# Side-chain replacements in a minibinder against an Acidiphilium DUF1871 protein

The starting design is a 92-residue helical minibinder that sits with its first and third helices against the target, a DUF1871 family protein from Acidiphilium. All structures and binding effects described here come from computation rather than measurement.

Target sequence: MTTDNEAISRLRKTVSDILWNDWDPIGISSFSNARDEYDAYVIPICRLLAARPDQAAIYDELVHLAQDIIGLDTVDADSTSKAARKLYLLTV

Starting binder: EREEEERERREERRREKQEYQELLEELKELIKEFKERSERGDDRDHEGIRWLVEKLNEVLERLEKINIKHWLRLDRVAERLIDELEELLESD

Computed backbone of the complex, before any changes:
């Protein structure tokens, strides 16, 4: 019996929830059938969190995903800071 | 000598990147418009929803003309938004 798999699944779900509910850089959270659109970033974020980054490093990764991967010119600092803080709190 | 072909390919990639970013911004504006209509209680206005679907289809048609493998799947996002909006039209 592996509680590690349950913890990993819970972490991935929590990260997915934070990206959807708090970060949402395109603003698509009103469309429930798009719920998985940010899930491609969940595993990379989990790997970042395993390295016990500071909150600024998490913020910078979210900015990188929004600007360099998604292609947004600007990033909403309030939602990105909120998401980075919630992600950081998972590591403490 | 391949200098002219190389220059033309660079220019085409630049045009496609610019078009992708314009379509991303248009998509964000359409999403914002839907959110504002929902907050006013206008999300059951079928003419407004049809207008959004029409605009999303125009974005989708333009996306199909460019290579978007380097960015978020905006075509998939637009299709999911269209599907959910069309369900609103059918659910009344």
């Amino acid at each position: 019996m592996t509680t590690d798999n349950e913890a990993i699944s819970r972490l991935r779900k929590t990260v997915s929830d934070i990206l959807w509910n708090d970060w949402d850089p395109i603003g698509i959270s009103s469309f429930s059938n798009a719920r998985d659109e940010y899930d491609a970033y969940v595993i990379p974020i989990c790997r970042l969190l395993a390295a016990r980054p500071d909150q600024a490093a998490i913020y910078d990764e979210l900015v990188h995903l929004a600007q360099d991967i998604i292609g947004l010119d600007t990033v909403d600092a309030d939602s990105t800071s909120k998401a980075a803080r919630k992600l950081y709190l998972l590591t403490v | 000598e391949r200098e002219e072909e190389e220059r033309e390919r660079r220019e085409e990639r630049r045009r496609e990147k610019q078009e992708y970013q314009e379509l991303l911004e248009e998509l964000k504006e359409l999403i914002k418009e839907f959110k504002e209509r929902s907050e006013r209680g206008d999300d059951r206005d079928h003419e407004g929803i049809r207008w959004l679907v029409e605009k999303l289809n125009e974005v989708l048609e333009r996306l199909e003309k460019i290579n978007i493998k380097h960015w978020l799947r905006l075509d998939r996002v637009a299709e999911r938004l269209i599907d959910e909006l069309e369900e609103l039209l059918e659910s009344d």

Residues belong to the binder unless marked as the target's. I31, F34, L81, E84 and L85 gather around target F31, a loop residue, while R76 and R80 form salt bridges with target E37. Further along the interface, Y20, L24 and K28 meet target I70, G71 and L72, respectively.

## L81→F and E84→K

This pair leaves computed binding about level with the start. F81 touches target F31 as the leucine did, but K84 only grazes that ring and loses the glutamate's hydrogen bonds to the backbone of target S32 and N33. Gains and losses may offset each other, and the start remains the running best.

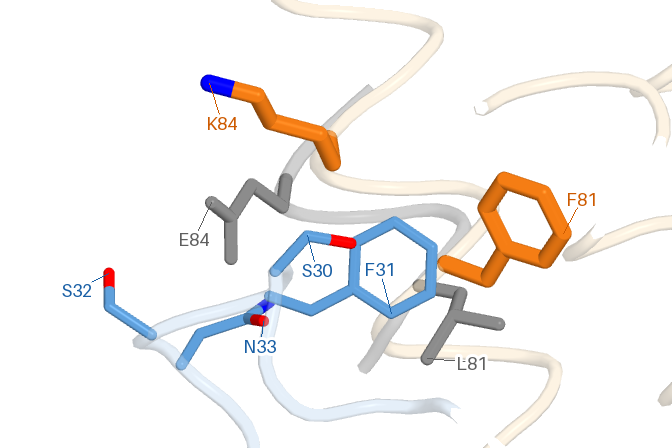
L81→F and E84→K near target F31 and N33, with old side chains gray, new ones orange and target residues blue. Throughout, dashed lines are the polar contacts of just the one model drawn; a bond that most other predictions lack is treated as absent in the text.

## W71→M, R80→N and E84→L

These replacements are predicted to impair binding, and the variant cannot be placed reliably on the target. W71 had no steady contact to lose. However, neutral asparagine cannot reproduce R80's salt bridges to target D36 and E37, nor leucine the hydrogen bonds of the E84 side chain. Either loss could matter.

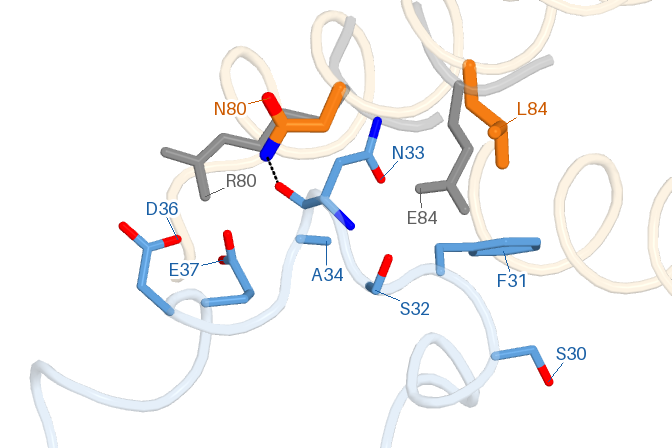
R80→N and E84→L beside target F31, N33, D36 and E37.

## F34→V, L81→S and L85→F

Computed binding goes down sharply, and the binder's position becomes uncertain. All three original residues touch target F31. Shrinking two, one to a polar serine, while enlarging the third probably disrupts the nonpolar seat for that ring.

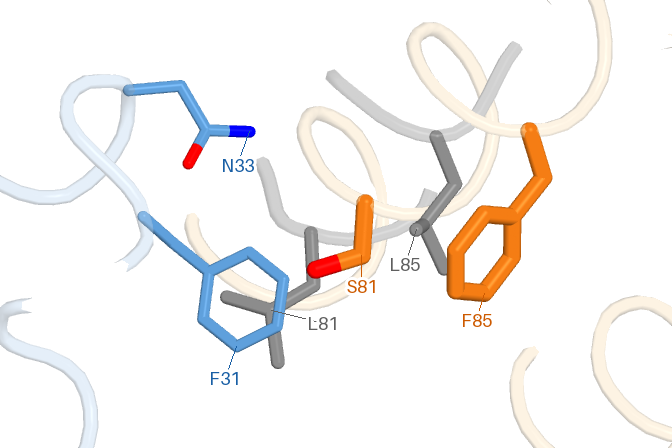
L81→S and L85→F with target F31 and N33.

## W71→V, R76→K and L85→I

The variant scores below the running best and yields no dependable model of the complex. Lysine keeps the charge that R76 offered target E37 but has less reach, while isoleucine changes the shape of a side chain touching target F31. The cause remains unresolved.

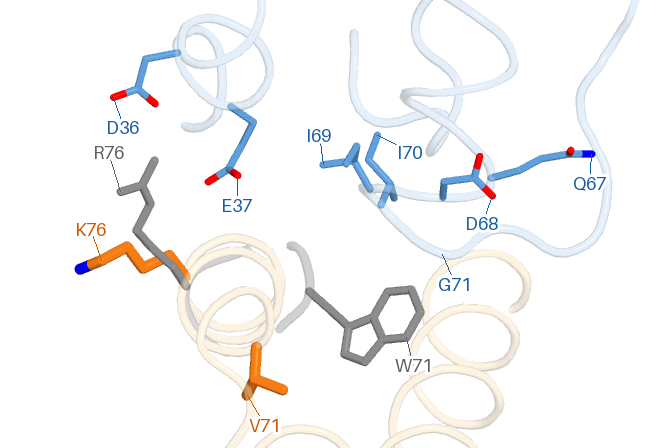
W71→V and R76→K with target E37, I69 and I70.

## K28→I and L81→V

Together these are predicted to improve binding. In helix 1, K28 rested on target L72, whereas I28 settles against target I26, a pairing of two nonpolar side chains that plausibly helps. The smaller V81 still reaches target F31, and V77 also gains contact with target I26. Both replacements enter the running best.

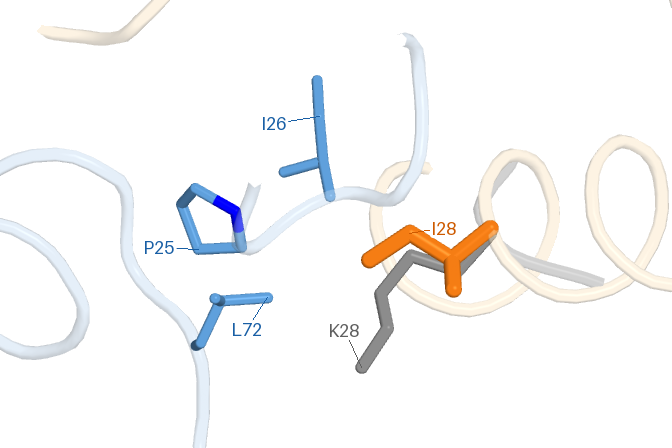
K28→I near target I26 and L72.

## L24→Y and K35→E

The result is a large predicted loss, with no reliable placement. L24 fitted against target I70, G71 and L72, where a bulky tyrosine may lack room. K35→E also reverses the charge of a residue that hydrogen-bonded to the backbone of target G27, so this variant alone cannot separate the two effects.

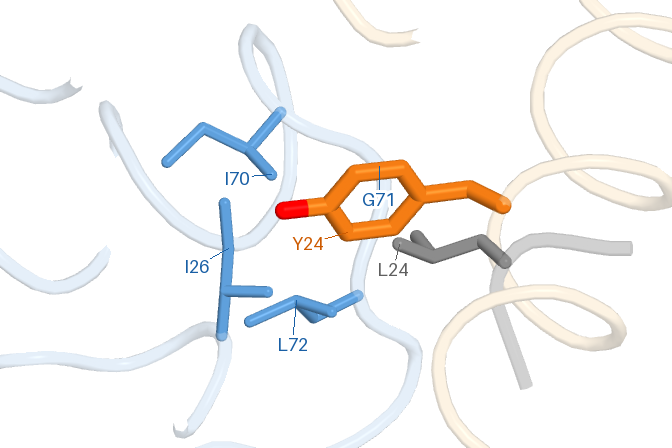
L24→Y beside target I70, G71 and L72.

## K35→E, R80→K and E84→F

This combination is predicted to strengthen binding greatly. E35 trades the backbone of target G27 for a hydrogen bond to target S30. K80 keeps the salt bridges to target D36 and E37 and its own backbone hydrogen bond to target N33. F84 gives up a hydrogen bond to target S32 but lies against target F31 and N33, presumably offering a better nonpolar surface than glutamate.

Elsewhere, binder L72 gains a backbone-to-backbone hydrogen bond with target I69. The credit cannot be divided, and all three replacements join the running best. Since E35 is acceptable here, Y24 becomes the likelier cause of the preceding loss.

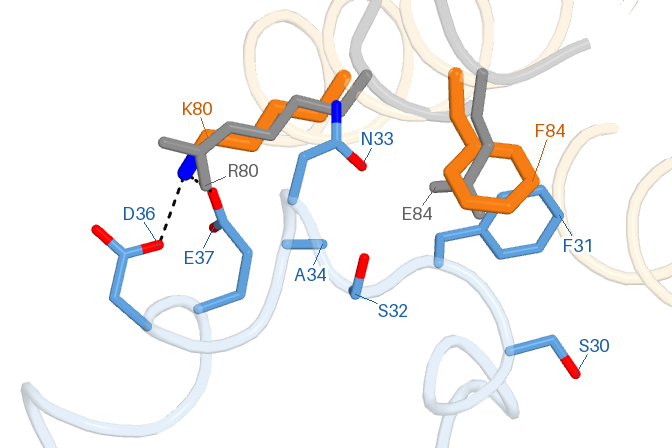
R80→K and E84→F along target F31, N33, D36 and E37.

## I28→R, S38→R and V81→F

The variant scores far below the new running best. R28 touches target I26 and L72 but brings a charge to these nonpolar residues. R38, where serine had no steady contact, hydrogen-bonds to the backbone of target S30. F81 stays on target F31, while F34 loses touch with it.

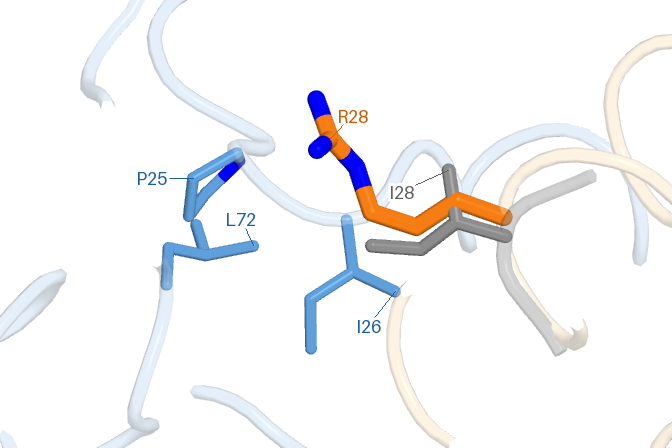
I28→R next to target I26 and L72.

## V77→L and V81→F

Enlarging these two helix 3 residues is predicted to weaken binding substantially. V77 touched target E37, and leucine additionally reaches target I26 and I28. F81 keeps contact with target F31, but the hydrogen bond between binder L72 and target I69 disappears. The extra bulk may shift how the binder sits.

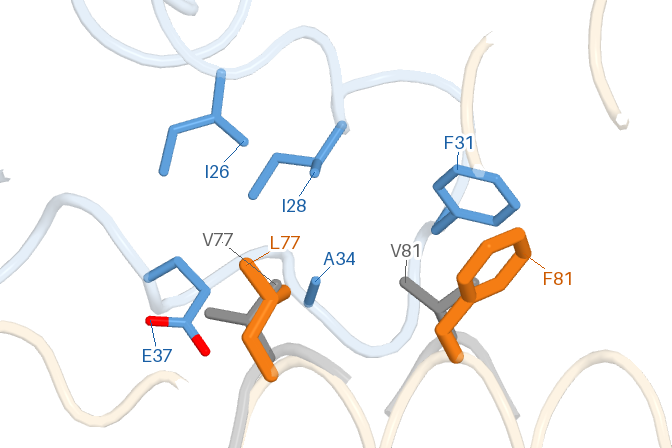
V77→L and V81→F among target I26, I28, F31 and E37.

## F34→L, K55→R and V81→F

Computed binding drops steeply, and the complex cannot be modelled with confidence. K55, in helix 2, had no steady target contact. Suspicion therefore falls on the other two replacements, which reshape the surface holding target F31.

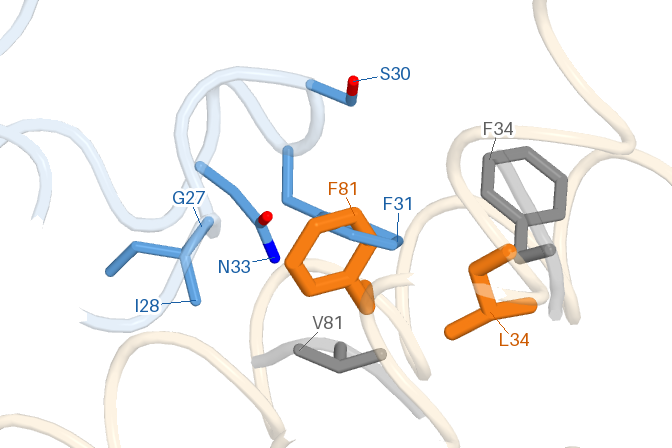
F34→L and V81→F around target F31, with the variant laid onto the earlier design's pose.

## I28→R, S38→R and V77→L

These three give a predicted loss. R28 hydrogen-bonds to the backbone of target I26, R38 bonds to target S30, and L77 again reaches target I26 and I28. Meanwhile, K80 loses its salt bridge to target E37 and binder L72 its bond to target I69. The new contacts apparently fail to compensate.

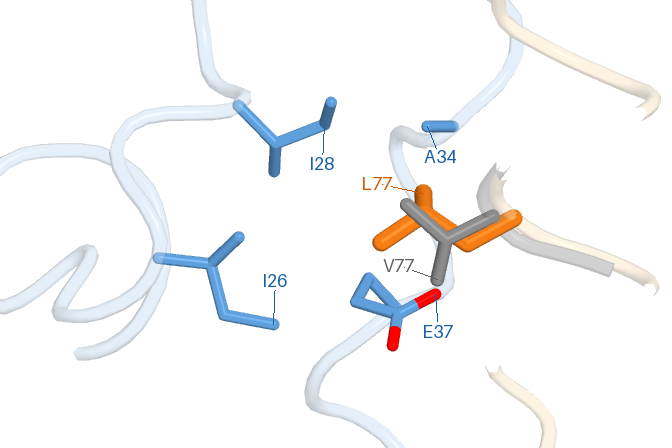
V77→L facing target I26, I28 and E37.

## S38→R and V81→F

Computed binding is essentially unchanged, and the running best stays as it is. R38 bonds to the backbone of target S30, and F81 and V77 touch target F31 while F34 lets go. The earlier variant with this pair plus I28→R scored far below the same running best, which isolates R28 as harmful in that setting.

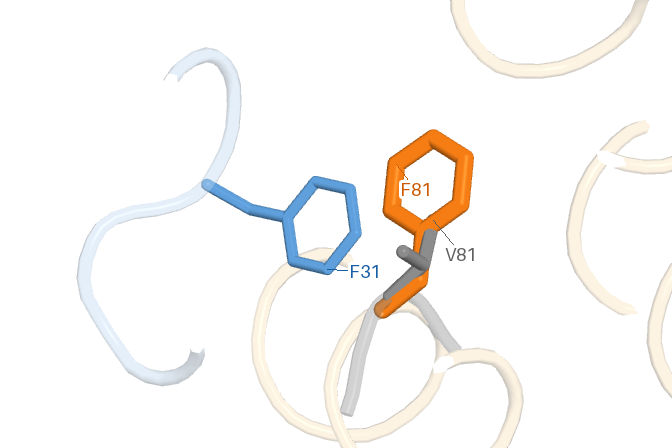
V81→F against target F31.

## I28→R, V81→F and F84→L

The set is predicted to impair binding severely and leaves the binder's placement unresolved. R28 is already suspect, and leucine at 84 removes the ring that covered target F31 and N33, possibly adding to the loss.

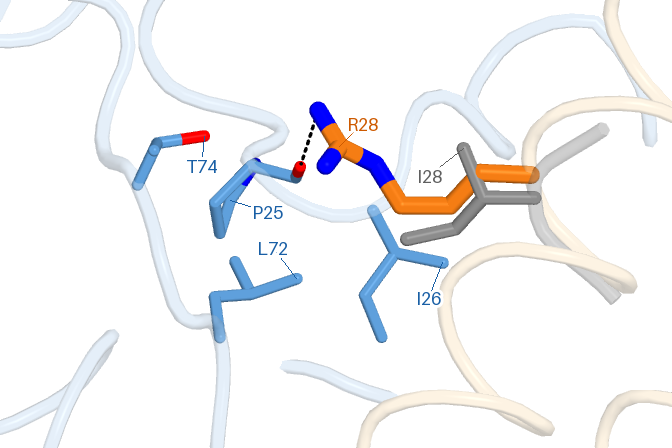
I28→R with target I26, L72 and T74.

## I28→R, F34→L and V77→L

A large predicted loss follows. R28 leaves target I26 for target L72, L34 still touches target F31, and L77 spreads onto target I26 and I28. Q21 loses a hydrogen bond to the backbone of target G71 and Y20 its packing against target I70, suggesting that helix 1 sits less well.

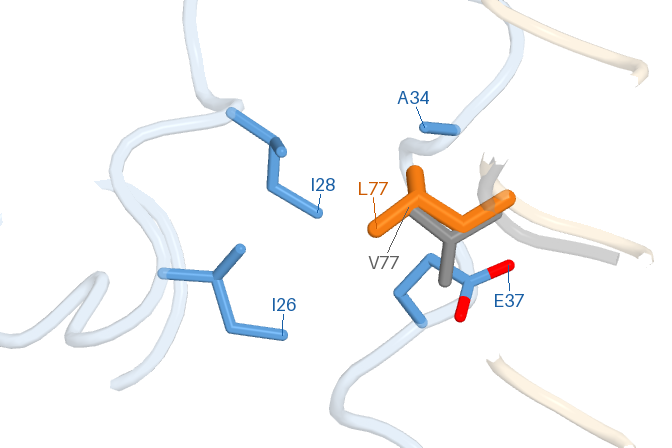
V77→L alongside target I26, I28 and E37.

## Q21→H, L24→I and I28→S

This variant scores well below the running best. H21 preserves the glutamine's hydrogen bonds to target G71 and D73. However, I24 keeps only target L72 of the leucine's three partners, and the small, polar S28 hardly reaches target I26. Thinner nonpolar packing is the likely explanation.

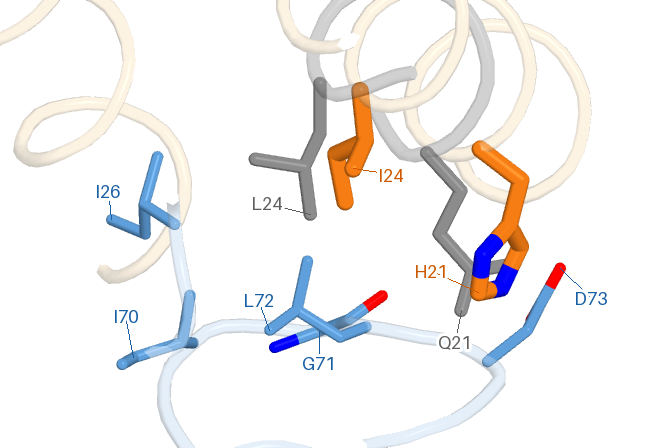
Q21→H and L24→I near target I70, G71, L72 and D73.

## V77→P, K80→R and F84→M

Computed binding goes down markedly, with no trustworthy arrangement of the complex. Proline lacks a backbone NH and probably distorts helix 3 where it meets target E37. Arginine served at 80 in earlier designs, while methionine removes the aromatic partner of target F31 at 84.

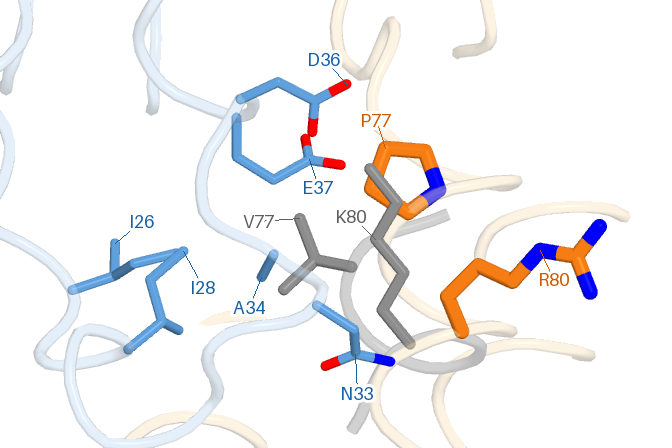
V77→P and K80→R near target N33, D36 and E37, with the variant laid onto the earlier design's pose.

## E35→T, R73→Y and F84→H

These replacements are predicted to weaken binding. The shorter T35 loses the hydrogen bond to target S30, and the more polar H84 keeps target F31 but not target N33. Y73, like the arginine, only brushes target E37. New contacts from loop residue W71 to target A40 and Y41 do not appear to make up the difference.

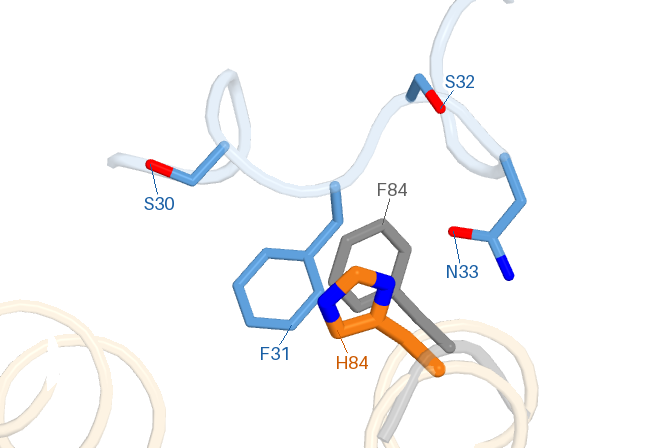
F84→H beside target F31 and N33.

## H70→K and V77→L

The pair brings a predicted loss. Neither residue at binder position 70 contacts the target steadily. L77 once more reaches target I26 and I28, while the salt bridge from K80 to target E37 and the hydrogen bonds to the backbone of target I69 and G71 vanish. Leucine is the likelier cause, although it is never tested alone.

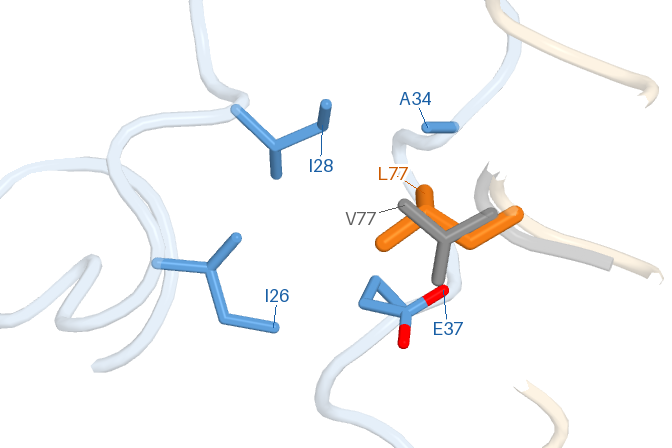
V77→L with target I26, I28, A34 and E37.

## The final design and what the target favors

The best design overall carries K28→I, K35→E, R80→K, L81→V and E84→F. It has a confidently modelled interface and scores far above the start.

Final binder: EREEEERERREERRREKQEYQELLEELIELIKEFEERSERGDDRDHEGIRWLVEKLNEVLERLEKINIKHWLRLDRVAEKVIDFLEELLESD

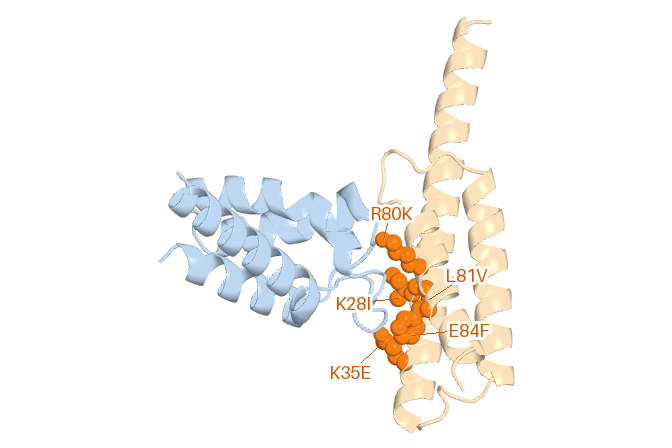
The whole final complex, with the target pale blue, the binder pale orange and side chains that differ from the start as orange spheres.

The predictions favor a nonpolar seat for target F31, built from I31, F34, V81 and F84, with phenylalanine also tolerated at 81 alongside R38. Beside it, they favor positive side chains at 76 and 80 for target E37, with K80 also reaching target D36, and a glutamate at 35 to hydrogen-bond with target S30. Along helix 1, I28 and L24 supply aliphatic packing against target I26 and target residues 70 to 72, while Y20 and Q21 hydrogen-bond to the target backbone.

The clearest thing to avoid is arginine at 28. With less certainty, because the replacements came in groups, the predictions also disfavor serine at 28, leucine or proline at 77, replacing L24, and removing the phenylalanine at 34 or 84. Added contacts alone do not bring a predicted gain, so a new side chain should fit without displacing the salt bridges and backbone hydrogen bonds already in place.